Interviewer: The target is a cupin type-2 domain-containing protein from Chloroflexota, possibly just one domain of it. Its sequence is: MTTLTQLEWRTMADDHRYLIRDMALGDTTISETVLHPDQSTKGHAHPWPEVYLCNAGEGTLYLDHDGGHPLVAGARYVIPGGVHHRVSTVKGVTFTCVFEGPRR

The starting binder is a nanobody: QVQLQESGGGVVGPGGSLRLACAFSGRTFRIDVFAWFRQTPGEERDFVAAIRSDNGGTSYGDFVEGRFTITRDNAKNTVNLQMNFLKPEDTADYYCAAIEETGPLRYKEYWGQGTQVTVSS

Computed backbone of the complex, before any changes:
């Protein structure tokens, strides 16, 4: 009997702000964030680069002091290491973050 | 290759200050980010601070809360971490790291040997 194996999410946060779920794929972490309407992520930085892929909805990706970048379905960004980043949304946005190694 | 060597660790009382230095050498023109991490036994390394080579932009881990400052001295080829208002929770091995970004998702890490900071309770 042949079995298709489904990758499993591990919930990292689930509250009024967002649902964050991670899965490991080899040495890479794939993280999905469902950012709820009228919410913003807290913002954070790390020294390694990270890829942002917008799956659905719309929001704005802020990098340090710059104005903001559209985070809409199909958007694909690389955030350089050491750059503070934050996402906000009015109507809700779902995006995937991809980074090397475990969540740190 | 990139070589990193930390110095400046030691023992200090609560509320005190220390200045760590990370001397760097080798092919350092390729380094996009210099960073400090810390580690207590049995735990993962925690991000402390980073400074970008291209624009000097800095960032800090949440627990820093404005108490630490990362700087780069190109004349001395060092990256420094000024640590103020130290707490017993800051006791850890502190590591300098260098990140060479080689693609959108790819990077190489270089690490120093570490320097111990002990904040007596």
């Amino acid at each position: 009997m042949t079995t298709l194996t489904q990758l499993e999410w591990r919930t990292m946060a689930d509250d009024h702000r967002y649902l964050i779920r991670d899965m490991a794929l080899g040495d890479t972490t794939i993280s999905e964030t469902v950012l709820h309407p009228d919410q913003s992520t807290k913002g954070h930085a790390h020294p390694w680069p990270e890829v942002y892929l917008c799956n659905a909805g719309e929001g704005t990706l802020y990098l340090d002091h710059d104005g903001g970048h559209p985070l809409v379905a199909g958007a694909r960004y690389v955030i350089p290491g050491g750059v503070h980043h934050r996402v906000s949304t009015v109507k809700g946005v779902t995006f995937t973050c991809v980074f090397e190694g475990p969540r740190r | 290759q990139v070589q990193l060597q930390e110095s400046g660790g030691g023992v200090v009382g609560p509320g005190g200050s220390l200045r760590l230095a990370c001397a760097f050498s080798g092919r350092t023109f390729r380094i996009d980010v210099f960073a400090w991490f810390r580690q207590t036994p049995g735990e993962e390394r925690d991000f402390v601070a980073a400074i970008r080579s291209d624009n000097g932009g800095t960032s800090y881990g949440d627990f820093v809360e404005g108490r630490f400052t990362i700087t780069r001295d190109n004349a001395k080829n060092t990256v420094n971490l000024q640590m103020n208002f130290l707490k017993p929770e800051d006791t850890a091995d502190y590591y300098c790291a260098a990140i060479e970004e080689t693609g959108p998702l790819r990077y190489k890490e270089y690490w120093g040997q570490g320097t111990q900071v002990t904040v007596s309770s």

Where does it sit?

Designer: Over the target's loops around Pro47 and Gly81, with the binder's CDR3 reaching the neighbouring strands. Numbering is sequential along each chain, not by an antibody scheme. All structures and binding effects here are computed, not measured.

Interviewer: Binder Thr58, in CDR2, only grazes target Gly82. Does T58Y strengthen binding?

Designer: No, predicted binding stays about the same, so Thr58 remains. Tyrosine also just brushes Gly82, its ring apparently finding nothing to grip.

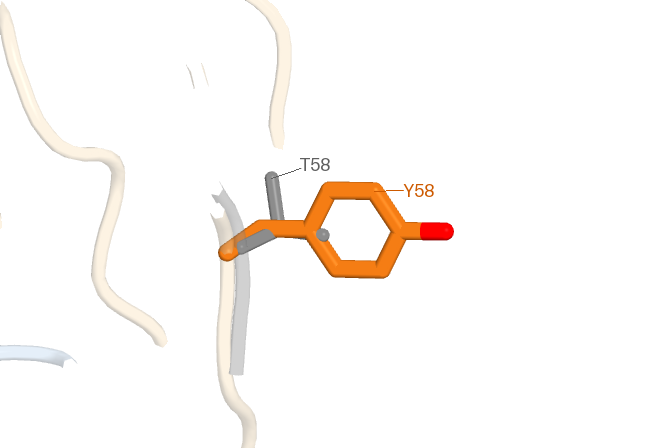
T58Y has no target residue near enough to draw; close-ups show old side chains gray, new ones orange and target residues blue. These views use one predicted model apiece and draw its polar contacts as dashes; a bond that most other predictions lack is treated as absent in the text.

Interviewer: Binder Arg52 and Glu101 both hydrogen-bond to target Gly81's backbone, and Glu101 touches target Pro49. Assess whether R52K/E101D damages binding.

Designer: It does; predicted binding suffers badly, with no reliable placement. Both charges survive, but the shorter side chains may not reach. Either mutation could be responsible.

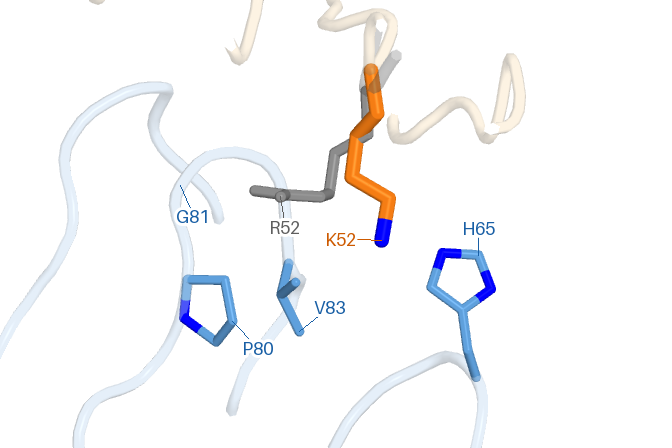
R52K is shown with target His65, Pro80, Gly81 and Val83.

Interviewer: I only have budget for improvements. Does I99M qualify? That CDR3 isoleucine rests against target Pro47.

Designer: It doesn't; predicted binding drops sharply, and the pose becomes uncertain. Flexible methionine may give the proline less firm support.

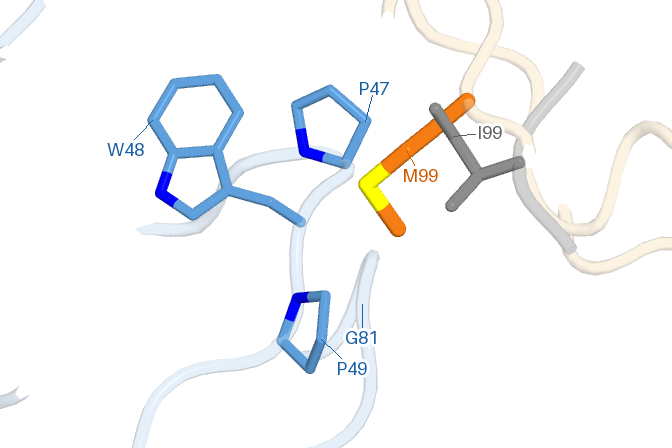
I99M is shown with target Pro47, Trp48, Pro49 and Gly81.

Interviewer: Binder Ala35 touches target Pro47, while Tyr107 meets target Trp48, Pro49 and Glu100 and hydrogen-bonds to target Arg104. Estimate the effect of A35D/Y107E.

Designer: It likely impairs binding severely; no dependable complex emerges. Both mutations put charge against largely nonpolar surface, a plausible cost I can't divide between them.

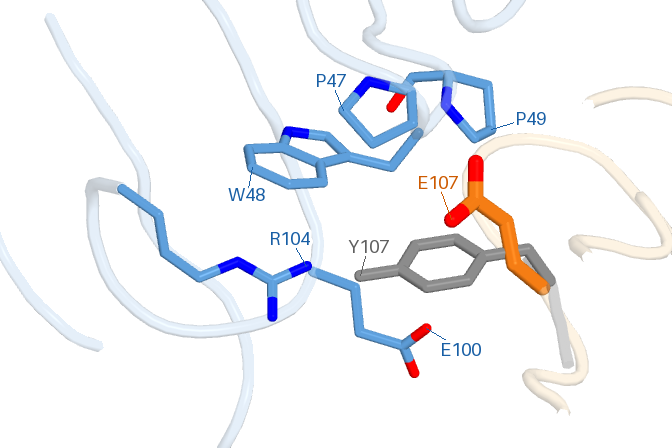
Y107E, laid onto the earlier design's pose, is shown with target Pro47, Trp48, Pro49, Glu100 and Arg104.

Interviewer: Binder Ser59 hydrogen-bonds to target Gly82's backbone, and Glu101 to Gly81's. Does S59G/E101D strengthen binding?

Designer: No, predicted binding gets far weaker, without a trustworthy pose. Glycine removes a hydroxyl and aspartate shortens the reach. E101D appears in both this pair and the earlier one, but that doesn't isolate it.

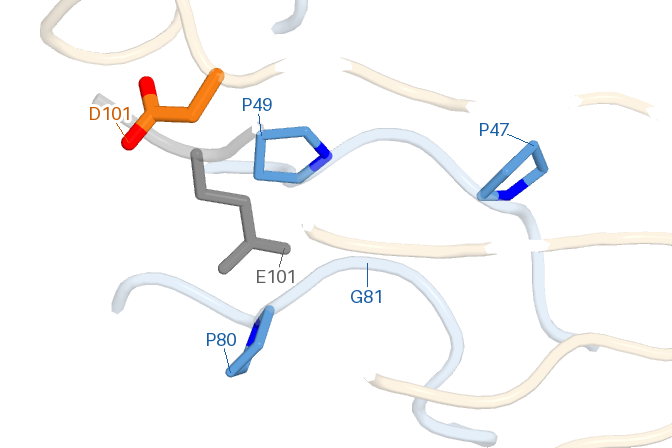
E101D is shown with target Pro47, Pro49, Pro80 and Gly81.

Interviewer: Back to binder Ile99, against target Pro47. Assess whether I99F damages binding.

Designer: It doesn't; predicted binding improves, making this the running best. Phenylalanine keeps the Pro47 contact. Flat aromatic faces suit proline rings, which may be why it outdoes both isoleucine and methionine.

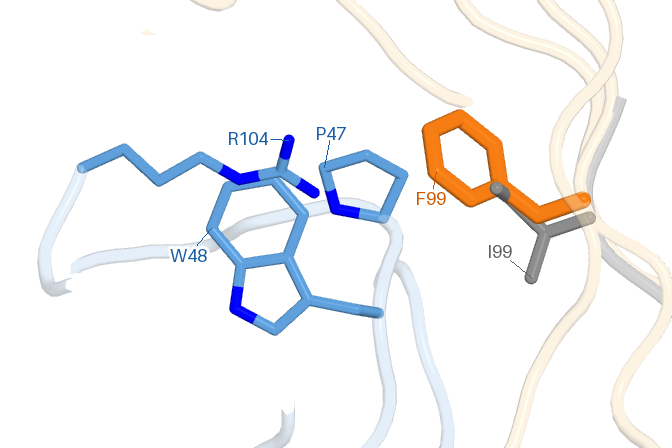
I99F is shown with target Pro47, Trp48 and Arg104.

Interviewer: With Phe99 carried forward, is S59D worth my budget? It replaces the serine bonded to target Gly82.

Designer: No; predicted binding falls steeply, and the placement is unreliable. Aspartate can't donate a hydrogen bond as serine can, and nearby target Asp64 may repel it.

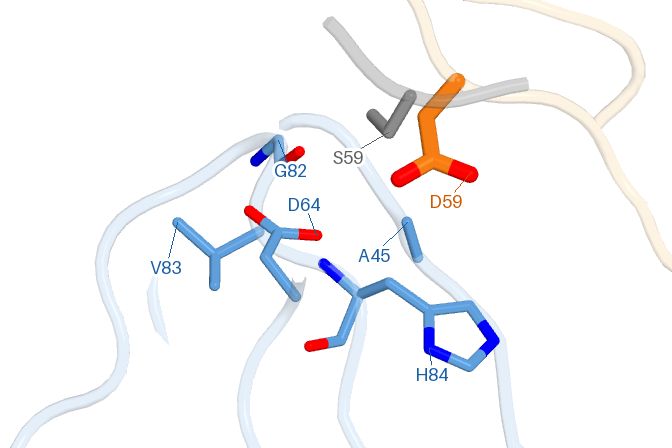
S59D is shown with target Ala45, Asp64, Gly82, Val83 and His84.

Interviewer: In the running best, CDR3's Arg106 lies against target Glu100 and forms a salt bridge with it. What is your estimate for R106W?

Designer: It likely impairs binding. Tryptophan still touches Glu100, but the charge pairing is gone, which probably explains the loss.

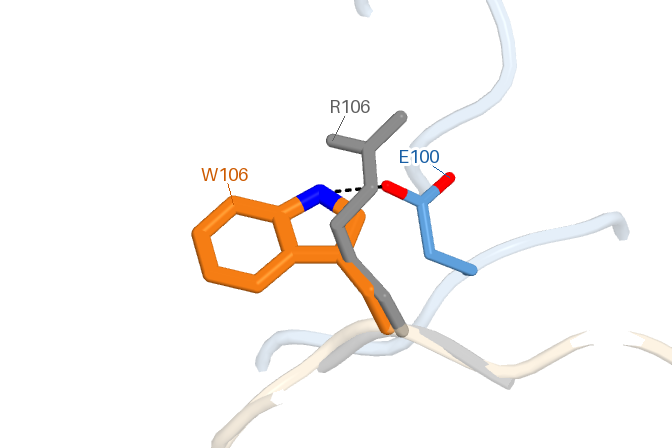
R106W is shown with target Glu100.

Interviewer: Binder Val33, in CDR1, nestles against target Pro47 and Gly81. Does V33L strengthen binding?

Designer: No, predicted binding is much weaker, with no convincing pose. Leucine is also hydrophobic, but perhaps too long for the space between those loops.

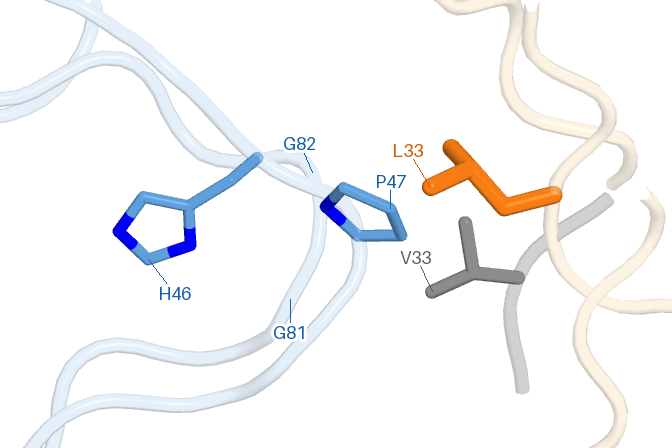
V33L is shown with target His46, Pro47, Gly81 and Gly82.

Interviewer: Assess whether R106L, replacing the arginine paired with target Glu100, damages binding.

Designer: It does; predicted binding suffers heavily, and the complex is uncertain. Leucine cannot pair with the carboxylate, and may also lack the broad surface that lets tryptophan keep contact.

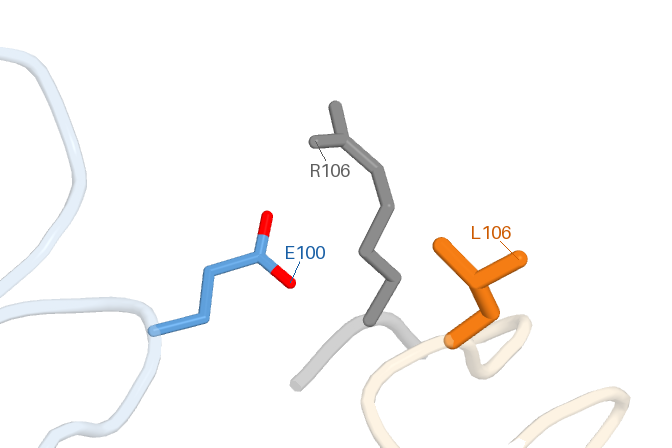
R106L is shown with target Glu100.

Interviewer: Does R106N, at that same salt bridge, qualify as an improvement?

Designer: It doesn't; predicted binding goes far down, with no secure placement. Asparagine is short and neutral, so polarity alone seems insufficient.

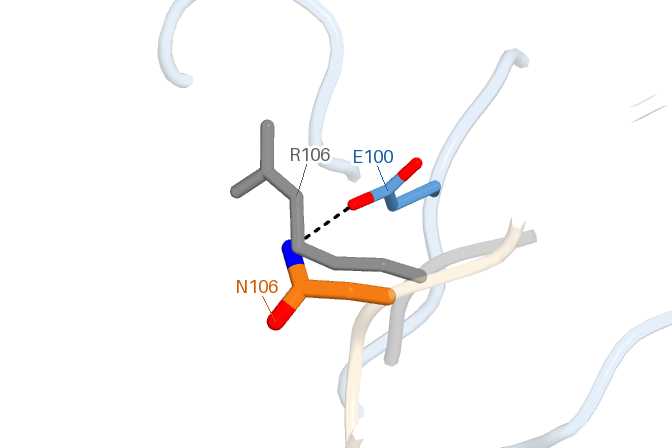
R106N is shown with target Glu100.

Interviewer: Binder Gly57, in CDR2, has no steady target contact. Tyr107 touches target Trp48, Pro49 and Glu100 and bonds to target Arg104. Estimate the effect of G57Y/Y107F.

Designer: It likely improves binding, and both mutations join the running best. Tyr57 lies against target Asp64, Gly82 and Val83 and hydrogen-bonds to target His84's backbone. Phe107 keeps the packing, loses the Arg104 bond and makes a backbone hydrogen bond to Glu100. The added surface may help, but neither mutation can be credited alone.

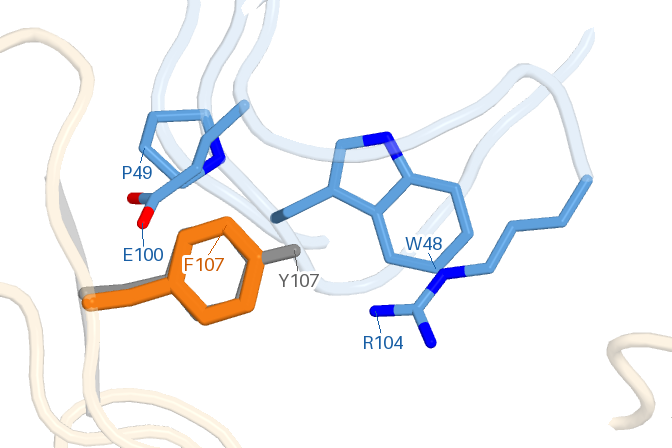
Y107F is shown with target Trp48, Pro49, Glu100 and Arg104.

Interviewer: Binder Ala35, in CDR1, touches target Pro47. Does A35V strengthen binding?

Designer: No, predicted binding gets weaker. Valine still meets Pro47, but binder Val33 loses that proline, Phe37 loses target Trp48, and Tyr57 loses target Asp64. The extra bulk seems to nudge the partners apart.

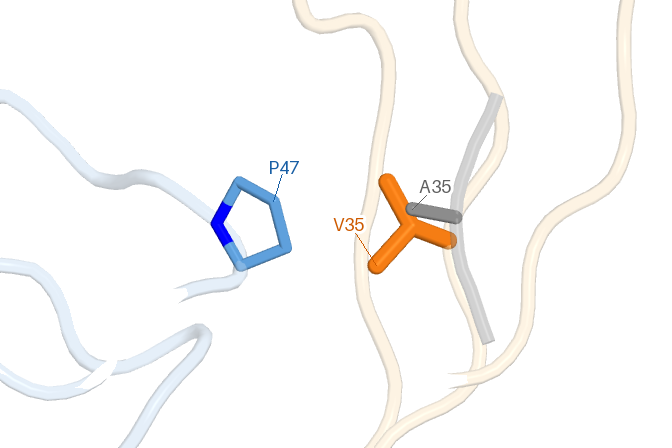
A35V is shown with target Pro47.

Interviewer: Binder Val33 contacts target Pro47 and Gly81, and Arg106 pairs with target Glu100. Assess whether V33F/R106K damages binding.

Designer: It does; predicted binding suffers greatly, leaving no credible pose. Phenylalanine may crowd the loops, and lysine keeps the charge without arginine's reach. Their effects can't be separated.

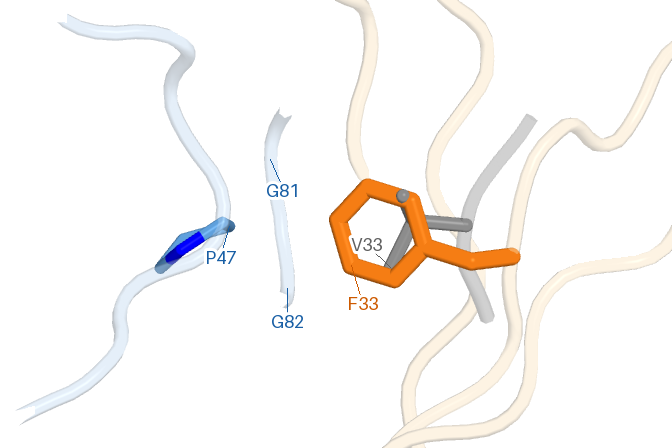
V33F is shown with target Pro47, Gly81 and Gly82.

Interviewer: CDR3's Glu109 forms a salt bridge with target Arg104. Should I spend on E109W?

Designer: No; predicted binding drops a long way, and the pose is doubtful. Tryptophan removes the complementary charge and adds bulk, either of which could matter.

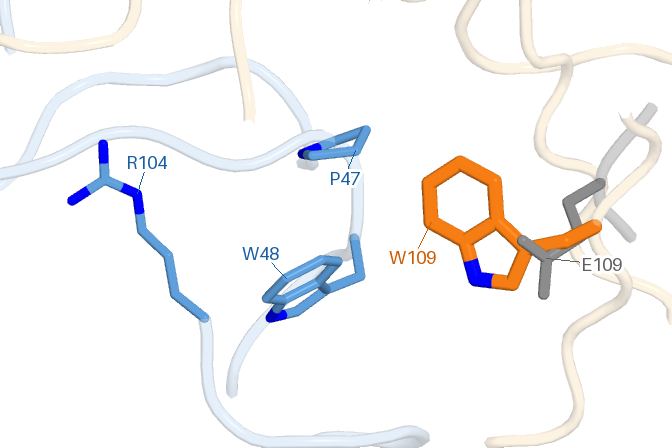
E109W is shown with target Pro47, Trp48 and Arg104.

Interviewer: CDR3's Leu105 touches target Val51 and Val98. Estimate whether L105F improves, impairs or maintains binding.

Designer: It likely improves binding greatly, and becomes the running best. The ring keeps both valines and adds target Thr28 and Phe99, while its backbone hydrogen-bonds to target Glu100's backbone. Binder Arg106 gains a salt bridge with target Asp27, a hydrogen bond to Thr28 and packing against Glu100. Filling this hydrophobic patch probably seats the whole loop better.

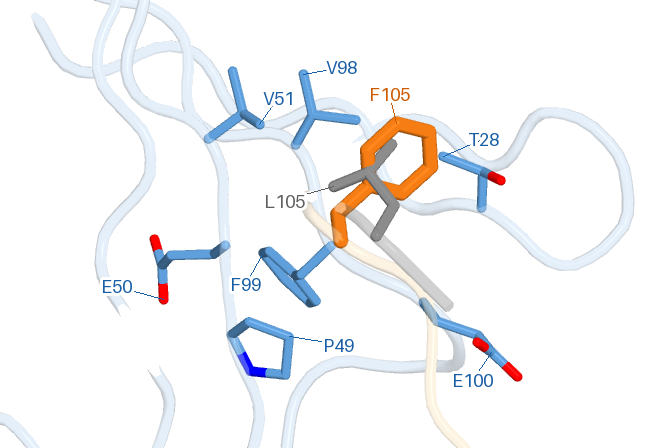
L105F is shown with target Thr28, Pro49, Glu50, Val51, Val98, Phe99 and Glu100.

Interviewer: Binder Ser59 still bonds to target Gly82's backbone. Does S59V strengthen binding?

Designer: No, predicted binding weakens. Valine touches target Ala45 and Gly82 but loses the hydrogen bond, and binder Tyr57 stops packing against target Asp64, Gly82 and Val83. The small hydroxyl may help position CDR2.

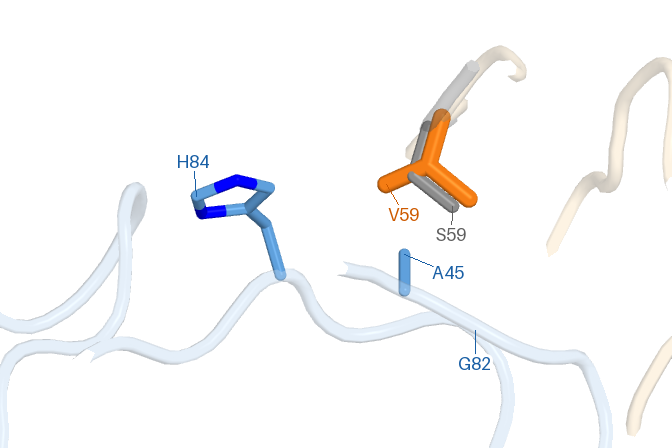
S59V is shown with target Ala45, Gly82 and His84.

Interviewer: Binder Phe107 covers target Trp48, Pro49 and Glu100, with a backbone bond to Glu100. Assess whether F107G damages binding.

Designer: It does; predicted binding suffers severely, with no settled placement. Glycine removes the ring's packing and probably loosens CDR3.

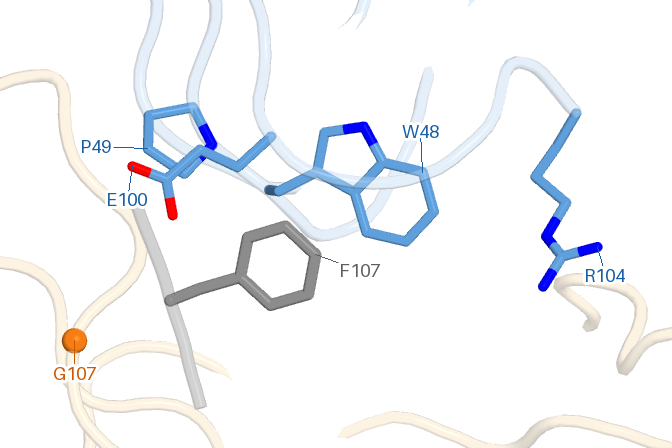
F107G is shown with target Trp48, Pro49, Glu100 and Arg104.

Interviewer: Which design is best overall?

Designer: G57Y/I99F/L105F/Y107F, with a confidently modelled interface and far better predicted binding than the start: QVQLQESGGGVVGPGGSLRLACAFSGRTFRIDVFAWFRQTPGEERDFVAAIRSDNGYTSYGDFVEGRFTITRDNAKNTVNLQMNFLKPEDTADYYCAAFEETGPFRFKEYWGQGTQVTVSS

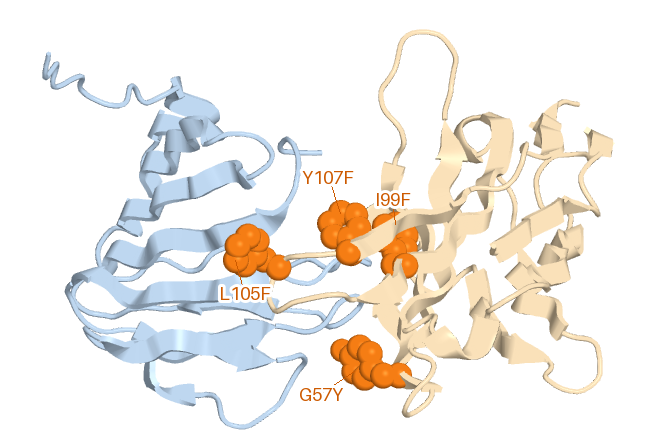
The whole final complex is shown with the target pale blue, the binder pale orange and side chains that differ from the start as orange spheres.

Interviewer: What does this target want from a binder?

Designer: The predictions favor aromatic rings at binder position 99, against target Pro47 and Trp48; at 105, over target Val51 and Val98; and at 107, against target Trp48 and Pro49. Tyr57 adds contacts around target Val83, though its benefit is only seen together with Y107F. The binder's framework Phe37 and Phe47 also surround target Pro47, where small, nonpolar Val33 and Ala35 are favored.

Around that core, the predictions favor keeping binder Arg106 for target Asp27 and Glu100, Glu109 for target Arg104, and Ser59 for target Gly82's backbone. Binder Arg52 and Glu101 hold target Gly81's backbone, though neither is changed alone. Avoid extra bulk at binder positions 33 and 35, methionine at 99, stripping the ring from 107, and trading salt bridges or serine's hydrogen bond for hydrophobic contact.